Interface changes in a nanobody modelled against the bacterial regulator YybR

The target was YybR, a putative bacterial transcriptional regulator of the helix-turn-helix type, a class of proteins that typically bind DNA. The sequence modelled may represent one domain of it.

Target sequence: MKTAKEGMISSDRHVEVTTPMAEDTVTAMNDGVDEWVANDFAGSCPVRDVLDRIGDKWSVLVILRLGRRTERFRQLLRAVDGISQRMLTVTLRGLERDGLVHREVQPTSPPTVEYSLTPLGQSLLSHITGLATWAVAQEADIKSARQDYDNKHDQA

The site is mostly helical. One part is a greasy surface formed by L61, L64, L125, T129, A132, T133 and V136 of the target. Beside it lies a strongly basic patch, R65, R68 and R69, with G67 among them, while Q122 and S126 add polar groups along one edge. Such a surface should suit a binder that combines apolar side chains with hydrogen-bonding or acidic ones.

The binder was a nanobody, a single antibody domain that makes contact mainly through three loops, CDR1 to CDR3. Residues are numbered sequentially along each chain.

Starting binder sequence: EVQLVESGGGLVQTGGSLRLSCTASGSISDFLFIGWYRQVPGTQYELVAGINNDGRIDYEDSVKGRFTISRDNAKNTLYLQMNSLKPEDTGMYYCAGLDGGVIKFSWGQGTQVTVSS

Predicted complex (target, then binder):
């Protein structure tokens, strides 16, 4: 972040603070919340990885499309509105690396590459549809809350 | 875009039964989620029962044991069997779901259920 670009050469008055590991890592062993915080300081945790995936628009759209059926690359490219070929390639590689998508070369002539959800990917899809269902159910309440906020902050 | 059409609503006395049907203009198996919603007067839309892509079924707590959701993929039809109906079940019932073909939440036009005391 800031140190890579901003910390060039002339920042000699900085008190460079290394995180004191002893105090920050003494969180409760049996508390899943504290464990998540410690893992974030260590740079990776499974909860953050899943939240990053769900927060990636392209990954979600690809998972939704593959939930219906197995697809070829060009089918996905046409189906996911606005995705570039490069972004679809990156997205599929990430999903495959995470074990959510299976890539298979079919023994055709010429060979055909197909993508499908793994069982893990199908499980994640169930939770994504749960969020979509929640959003639909709460739409009116969310709109009312926005209107109340906007009325209080936009009074003339 | 797949259209959903509900039927089977009507007027029924407390303790009675109704069976709702929802017919899809395309393949119902293409839905990543499909279920029944209701709007009870004075409330927001409420998911009553739904079927996920993996076949898992969820029910709203107030209808568990009284309502049964099912689907017939060959007929492209979703059903809701409603037993032991109560006045608080009164509302407009909608078939709705996440259409995997267009990645869009689709709604039917609804069918009225009225449960009289």
């Amino acid at each position: 972040m800031k140190t890579a670009k901003e910390g060039m050469i002339s920042s000699d008055r900085h008190v460079e603070v290394t995180t004191p590991m002893a105090e920050d890592t003494v969180t409760a062993m049996n508390d899943g919340v504290d464990e998540w915080v410690a893992n974030d300081f260590a740079g990776s945790c499974p909860v953050r990885d899943v939240l990053d995936r769900i927060g990636d628009k392209w990954s979600v759209l690809v998972i939704l499309r593959l939930g219906r059926r197995t697809e070829r690359f060009r089918q996905l490219l046409r189906a996911v509105d606005g995705i570039s070929q490069r972004m679809l390639t990156v997205t599929l590689r990430g999903l495959e690396r995470d074990g959510l998508v299976h890539r298979e070369v079919q023994p055709t002539s010429p060979p055909t590459v197909e993508y499908s959800l793994t069982p893990l990917g199908q499980s994640l899809l169930s939770h994504i549809t749960g969020l979509a269902t929640w959003a639909v159910a709460q739409e009116a309440d969310i709109k009312s809350a926005r209107q109340d906020y906007d009325n209080k902050h936009d009074q003339a | 875009e797949v259209q959903l059409v509900e039927s089977g609503g009507g007027l029924v006395q407390t303790g009675g039964s109704l069976r709702l049907s929802c017919t899809a203009s395309g393949s119902i198996s293409d839905f990543l989620f499909i279920g029944w919603y209701r709007q009870v007067p004075g409330t927001q839309y409420e998911l009553v029962a739904g079927i996920n892509n993996d076949g898992r079924i969820d029910y709203e707590d107030s209808v568990k044991g009284r309502f049964t959701i099912s689907r017939d993929n060959a007929k492209n039809t979703l059903y809701l069997q409603m037993n032991s109906l109560k006045p608080e079940d009164t509302g407009m019932y909608y078939c709705a779901g996440l259409d995997g073909g267009v990645i869009k939440f689709s709604w039917g036009q609804g069918t009225q259920v009225t449960v009289s005391s």

In the starting model, L32 and F33 of CDR1 lay against the greasy surface, L32 on L64, G67 and L125 and F33 on T133, while D30 rested on R68. In CDR2, N53 hydrogen-bonded to Q122 and S126, and D54 to S126. In CDR3, I103 covered L64 and R65, F105 and the framework residue W107 met V136, and the backbone of G101 hydrogen-bonded to R65. All structures and outcomes described here were computed, not measured, so "beneficial" and "deleterious" refer to predicted interfaces only. Each mutant was compared with the template, the best design up to that point.

The first mutant carried three CDR3 swaps, G100W, I103D and F105L. In the template, G100 made only slight contact with R65 and R68, I103 packed against L64 and R65, and F105 packed against V136. The combination was predicted to be deleterious, and the template was kept. The mutant's binding mode could not be modelled with confidence, so its contacts are unknown. A likely contributor was I103D, which put a charged side chain where an apolar one had covered L64, but the three swaps were not separated.

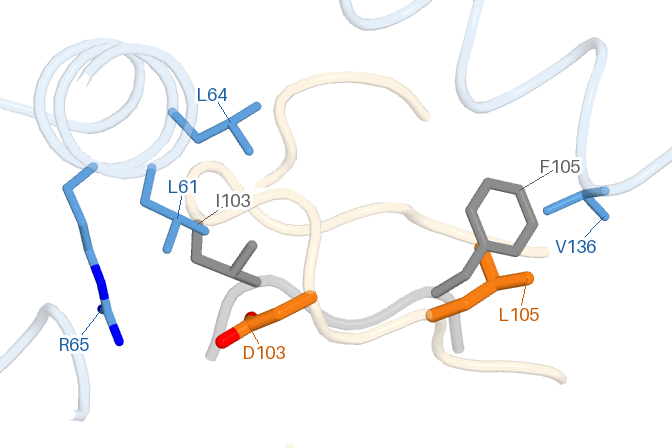
Close-up of F105L and I103D, the variant laid onto the earlier design's pose, with target residues L61, L64, R65 and V136; old side chains are gray, new ones orange and the target's residues blue. Each close-up shows one of several predicted models, with close polar atoms joined by dashes; a bond that most other predictions lack is treated as absent in the text.

The next mutant paired L32S in CDR1 with G100P in CDR3. L32 sat on L64, G67 and L125, and G100 again only grazed R65 and R68. This pair was also predicted to be deleterious, and the template stood. No reliable placement emerged. Serine is smaller and more polar than leucine, so L32S probably gave up apolar contact, although G100P may have contributed.

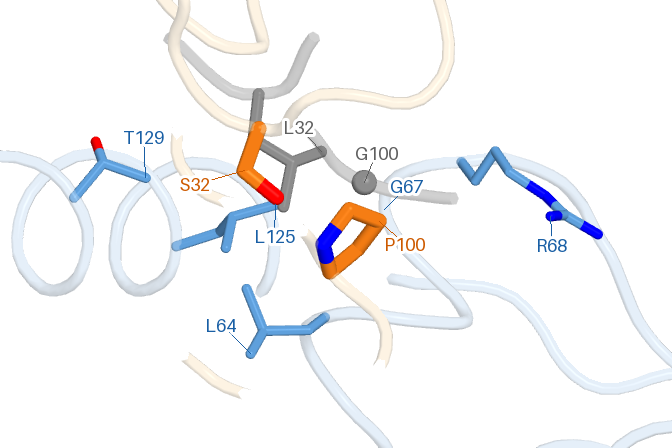
Close-up of L32S and G100P, with target residues L64, G67, R68, L125 and T129.

D30F, F33M and D54E were then combined. D30 packed against R68, F33 against T133, and D54 hydrogen-bonded to S126. The modelled interface deteriorated, and the template was retained. The new contacts could not be assigned. D30F removed a negative charge next to a basic patch, which is a plausible cost, but the effects of F33M and D54E cannot be told apart from it.

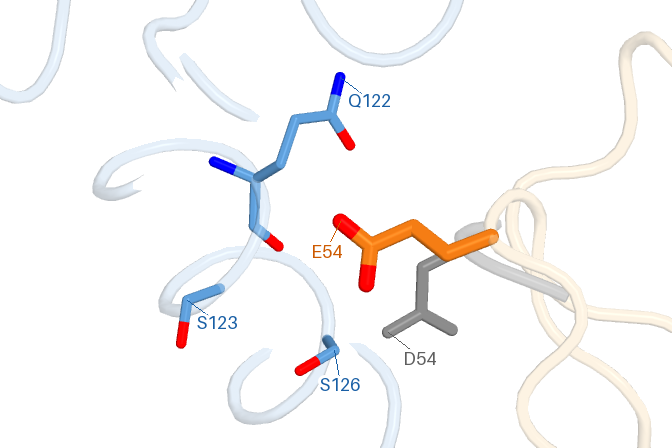
Close-up of D54E, with target residues Q122, S123 and S126.

Another CDR3 mutant changed three neighbours, L98I, D99N and G100S. L98 lightly touched L64 and T129, D99 had no steady contact with the target, and G100 made its usual slight contact with R65 and R68. The combination was predicted to be strongly beneficial, and all three swaps entered the template. The S100 side chain hydrogen-bonded to the backbone of L64 and R65 and packed against R68, while I98 packed against T129. The whole pose shifted, and with it D30 formed a salt bridge with R69, the F31 backbone hydrogen-bonded to R68, and L32 reached T129. Serine supplied a small polar group that glycine lacks, which probably helped, but the share owed to each swap is unknown.

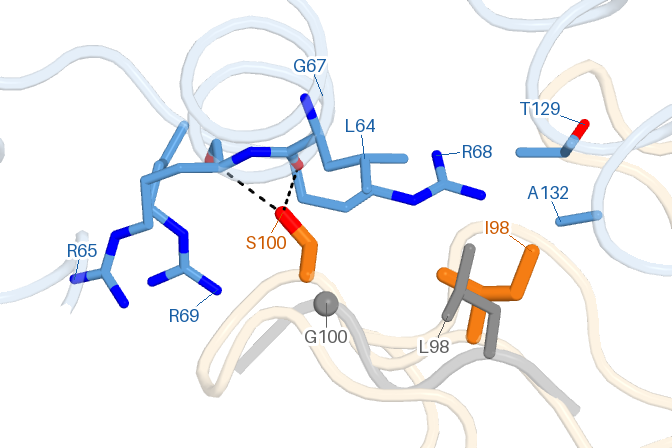
Close-up of G100S and L98I, with target residues L64, R65, G67, R68, R69, T129 and A132.

On this new template, D58E in CDR2 was joined with I98L in CDR3. D58 had no steady contact with the target, and I98 packed against T129. The pair was predicted to be neutral, and the template did not change. L98 still packed against T129 and E58 remained without a steady contact, though L32 no longer reached T129. Both swaps were conservative, one keeping the negative charge and the other the apolar character, which fits the small effect.

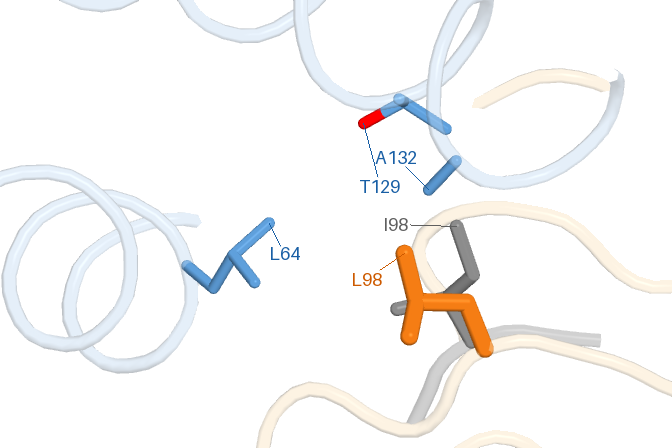
Close-up of I98L, with target residues L64, T129 and A132.

A further mutant held D30W, L32F and S100E. D30 formed the salt bridge with R69, L32 packed against L64, G67, R68, L125 and T129, and S100 hydrogen-bonded to the backbone of L64 and R65 while resting on R68. The set was predicted to be strongly deleterious and was not carried forward. Its pose was too uncertain to read contacts from. D30W abolished the charge pairing with R69, a probable loss, and the acidic S100E did not compensate for whatever failed.

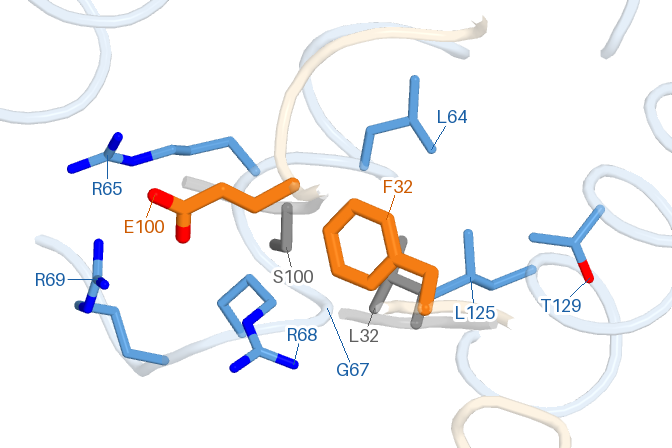
Close-up of L32F and S100E, with target residues L64, R65, G67, R68, R69, L125 and T129.

F31Y, L32S and I98Y came next. The F31 backbone hydrogen-bonded to R68, L32 covered its five target residues, and I98 packed against T129. The modelled interface deteriorated greatly, so the template persisted. Where the new side chains would lie remained unclear. L32S again replaced an apolar residue with a small polar one at the centre of the greasy contact, which may explain part of the loss; the shares of F31Y and I98Y are open.

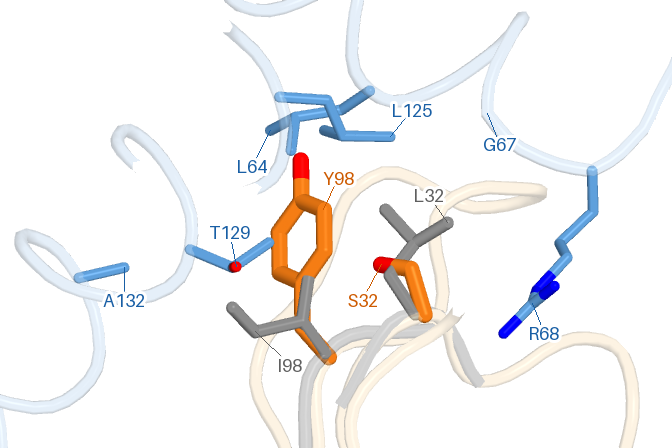
Close-up of L32S and I98Y, the variant laid onto the earlier design's pose, with target residues L64, G67, R68, L125, T129 and A132.

One mutant combined F31L, L32F and N52A. F31 and L32 made the contacts just described, while N52 in CDR2 had no steady contact with the target. Once more the prediction was strongly deleterious, and none of the swaps was kept. The model did not settle on a trustworthy pose. All three new residues are apolar, so lost greasiness is not an obvious cause; the larger phenylalanine may have fitted poorly in place of L32, but this was not isolated.

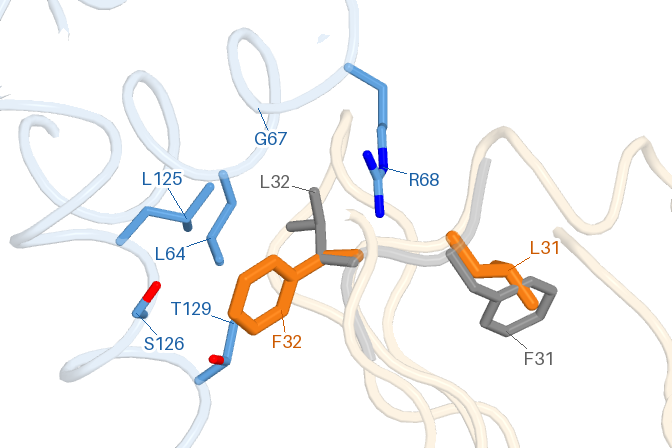
Close-up of L32F and F31L, the variant laid onto the earlier design's pose, with target residues L64, G67, R68, L125, S126 and T129.

F31D and F33S in CDR1 were then tested alongside I103Y in CDR3. F31 offered its backbone hydrogen bond to R68, F33 packed against T133, and I103 now lay against L61, L64, R65, A79 and V80. This mutant, too, was predicted to be strongly deleterious, leaving the template as it was. The resulting contacts could not be determined. F33S and I103Y both introduced polarity where apolar side chains had been packed, a reasonable but unproven explanation.

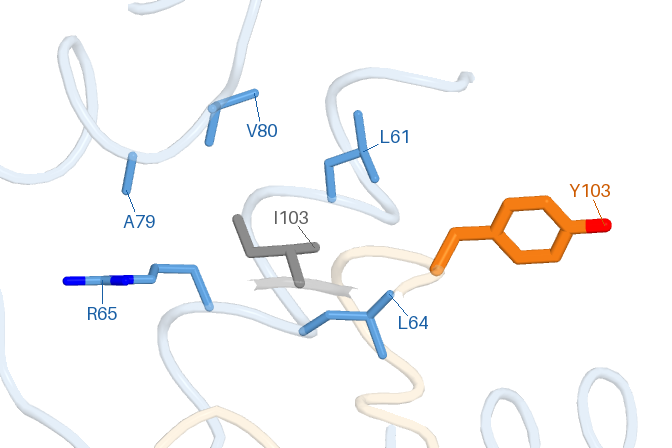
Close-up of I103Y, the variant laid onto the earlier design's pose, with target residues L61, L64, R65, A79 and V80.

In CDR2, N53Y was paired with D58E. After the earlier shift in pose, N53 only brushed R68, Q122, L125 and S126, and D58 still had no steady contact. The pair was predicted to be strongly deleterious, and the template was retained. Because D58E had been part of a neutral mutant, suspicion falls on N53Y in this background. No dependable pose was available to show why; the much greater size of tyrosine is one possibility.

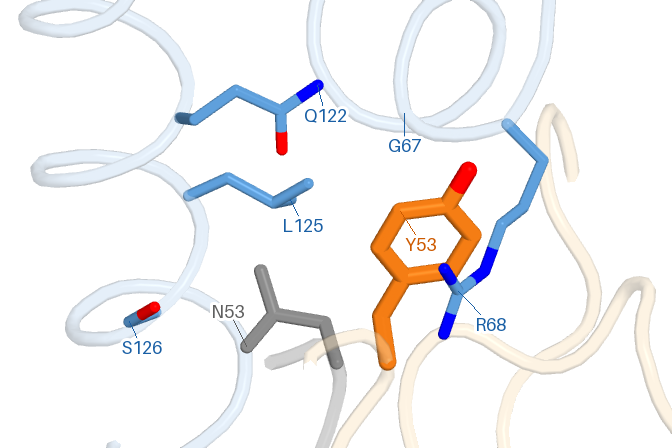
Close-up of N53Y, the variant laid onto the earlier design's pose, with target residues G67, R68, Q122, L125 and S126.

S100R and F105L formed another CDR3 pair. S100 contributed its hydrogen bonds to the backbone of L64 and R65 and its contact with R68, and F105 packed against V136. The modelled interface deteriorated strongly, and neither swap was adopted. Again the pose was unresolved. S100R brought a large positive side chain towards three target arginines, so repulsion is a likely factor, although F105L was present as well.

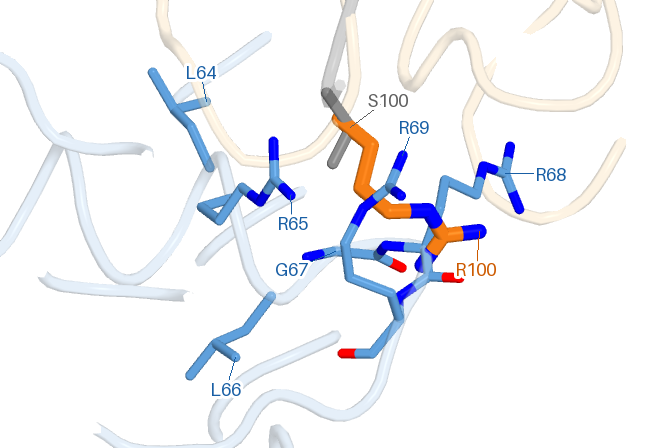
Close-up of S100R, the variant laid onto the earlier design's pose, with target residues L64, R65, L66, G67, R68 and R69.

The next mutant joined S29W in CDR1 with I98L in CDR3. S29 barely met R68, and I98 packed against T129. The pair was predicted to be beneficial, and both swaps entered the template. W29 packed against R68, and its backbone hydrogen-bonded to the same residue; L98 kept the contact with T129. Two contacts disappeared, L32 with T129 and I103 with A79. Since I98L had earlier been part of a neutral pair, the gain probably came mostly from S29W, whose broad aromatic ring can lie favourably against a positively charged arginine.

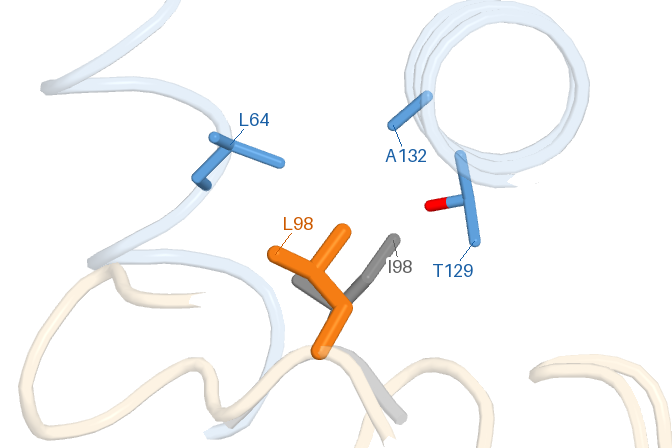
Close-up of I98L, with target residues L64, T129 and A132.

N52P, N53Y and D58E were next combined in CDR2. N52 and D58 had no steady contact with the target, and N53 only skimmed R68, L125 and S126. The modelled interface improved, and all three swaps were carried forward. The Y53 side chain hydrogen-bonded to the backbone of G67 and packed against G67, R68, Q122, L125 and S126, while L32 regained T129. P52 and E58 made no steady contacts. Tyrosine offers both an aromatic surface and a polar group, which suits this mixed edge. Yet N53Y with D58E had failed on an earlier template, so its success here may depend on N52P, on W29 and L98, or on both.

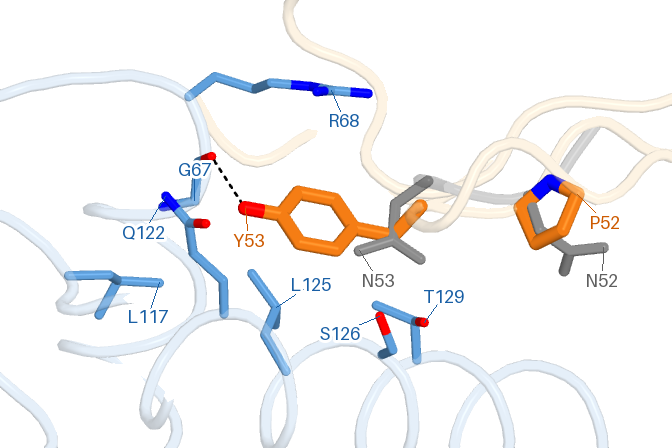
Close-up of N53Y and N52P, with target residues G67, R68, L117, Q122, L125, S126 and T129.

From that template, a mutant was built with W29F, Y53I and S100Y. W29 and Y53 made the contacts just gained, and S100 now hydrogen-bonded to R69 through both its side chain and its backbone. The set was predicted to be strongly deleterious, and the template remained. No confident arrangement was found. Y53I removed both the aromatic ring and the hydrogen-bonding group, which probably cost contact, but the other two swaps could also have been responsible.

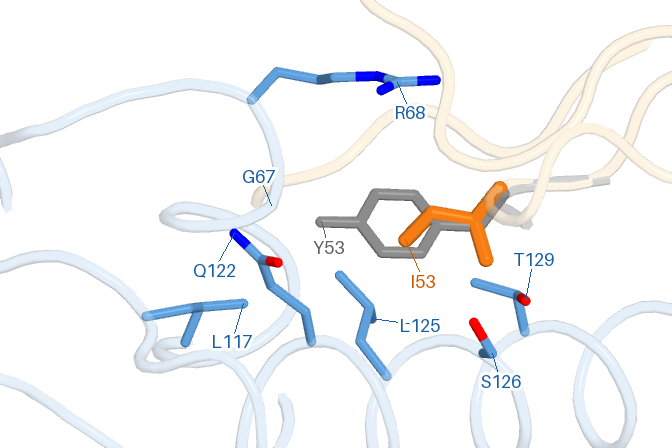
Close-up of Y53I, the variant laid onto the earlier design's pose, with target residues G67, R68, L117, Q122, L125, S126 and T129.

Another mutant brought together L98Q, S100L and I103W, all in CDR3. L98 packed against T129, S100 hydrogen-bonded to R69, and I103 covered L64, R65 and V80. The prediction was strongly deleterious, and the template was kept. Here the new contacts could be read. Q98 had no steady contact, L100 packed against L64, and W103 packed against K57, V60 and L61, its side chain hydrogen-bonding to the K57 backbone. The pose shifted: D30 paired with R65, L32 reached A132 and F33 reached V136, but the F31 backbone lost its hydrogen bond to R68, and L32 lost G67 and R68. Replacing S100 with an apolar residue removed its polar side-chain bond, and the new contacts evidently did not make up for the combined losses.

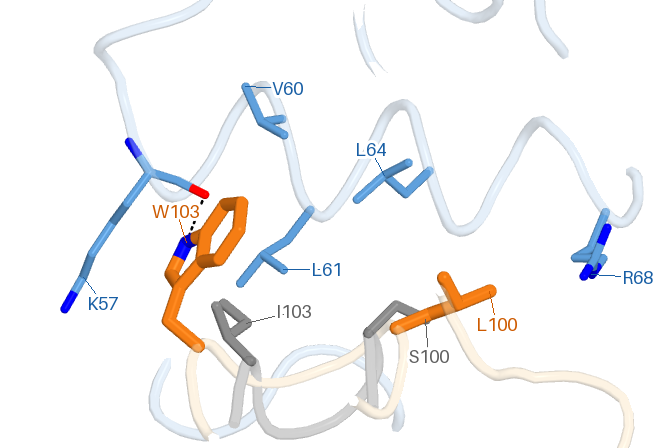
Close-up of I103W and S100L, the old binder laid onto the new pose, with target residues K57, V60, L61, L64 and R68.

The template left standing was the best design overall, and it was predicted to be far better than the starting binder.

Final binder sequence: EVQLVESGGGLVQTGGSLRLSCTASGSIWDFLFIGWYRQVPGTQYELVAGIPYDGRIEYEDSVKGRFTISRDNAKNTLYLQMNSLKPEDTGMYYCAGLNSGVIKFSWGQGTQVTVSS

It differs from the start by S29W, N52P, N53Y, D58E, D99N and G100S; position 98 went to isoleucine and back to leucine. Its interface was modelled with confidence. Besides the contacts already described, the framework residue Q44 hydrogen-bonded to D141 of the target. One blemish remained: R71 of the binder lay close to R68 of the target, two like charges.

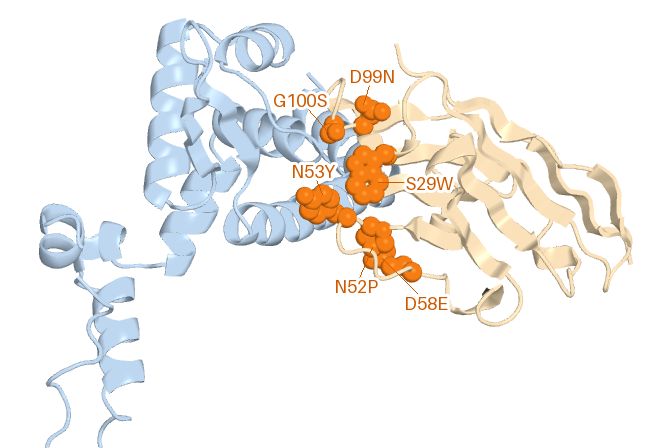
The whole final complex, target pale blue and binder pale orange, with the side chains that differ from the start shown as orange spheres.

Taken together, the predictions favor a binder that covers the greasy helical surface while meeting the arginines with polar, acidic or aromatic groups. L32 and I103 carry much of the apolar contact. Serine and phenylalanine at 32, and aspartate, tyrosine and tryptophan at 103, appeared only in deleterious mutants, so a medium-sized apolar side chain looks safest at both. F33 and F105 are also best left as they are, although their replacements were never tested alone. At 98, leucine and isoleucine seemed interchangeable against T129, whereas tyrosine and glutamine came only with losses.

Around R65, R68 and R69, the predictions favor an acidic D30, an aromatic W29 and a small, hydrogen-bonding S100. Every larger residue tried at 100, whether charged, aromatic or apolar, belonged to a deleterious mutant, so bulk there is best avoided, and added positive charge near the arginines is a particular risk. F31 met R68 through its backbone, yet none of its three replacements occurred in a successful mutant. At 53, tyrosine suits the edge formed by G67, R68, Q122, L125 and S126, but only with the right surroundings: it is safest to keep it with P52, W29 and L98. Most swaps were tested in groups, so these preferences are guides for further design and not settled rules.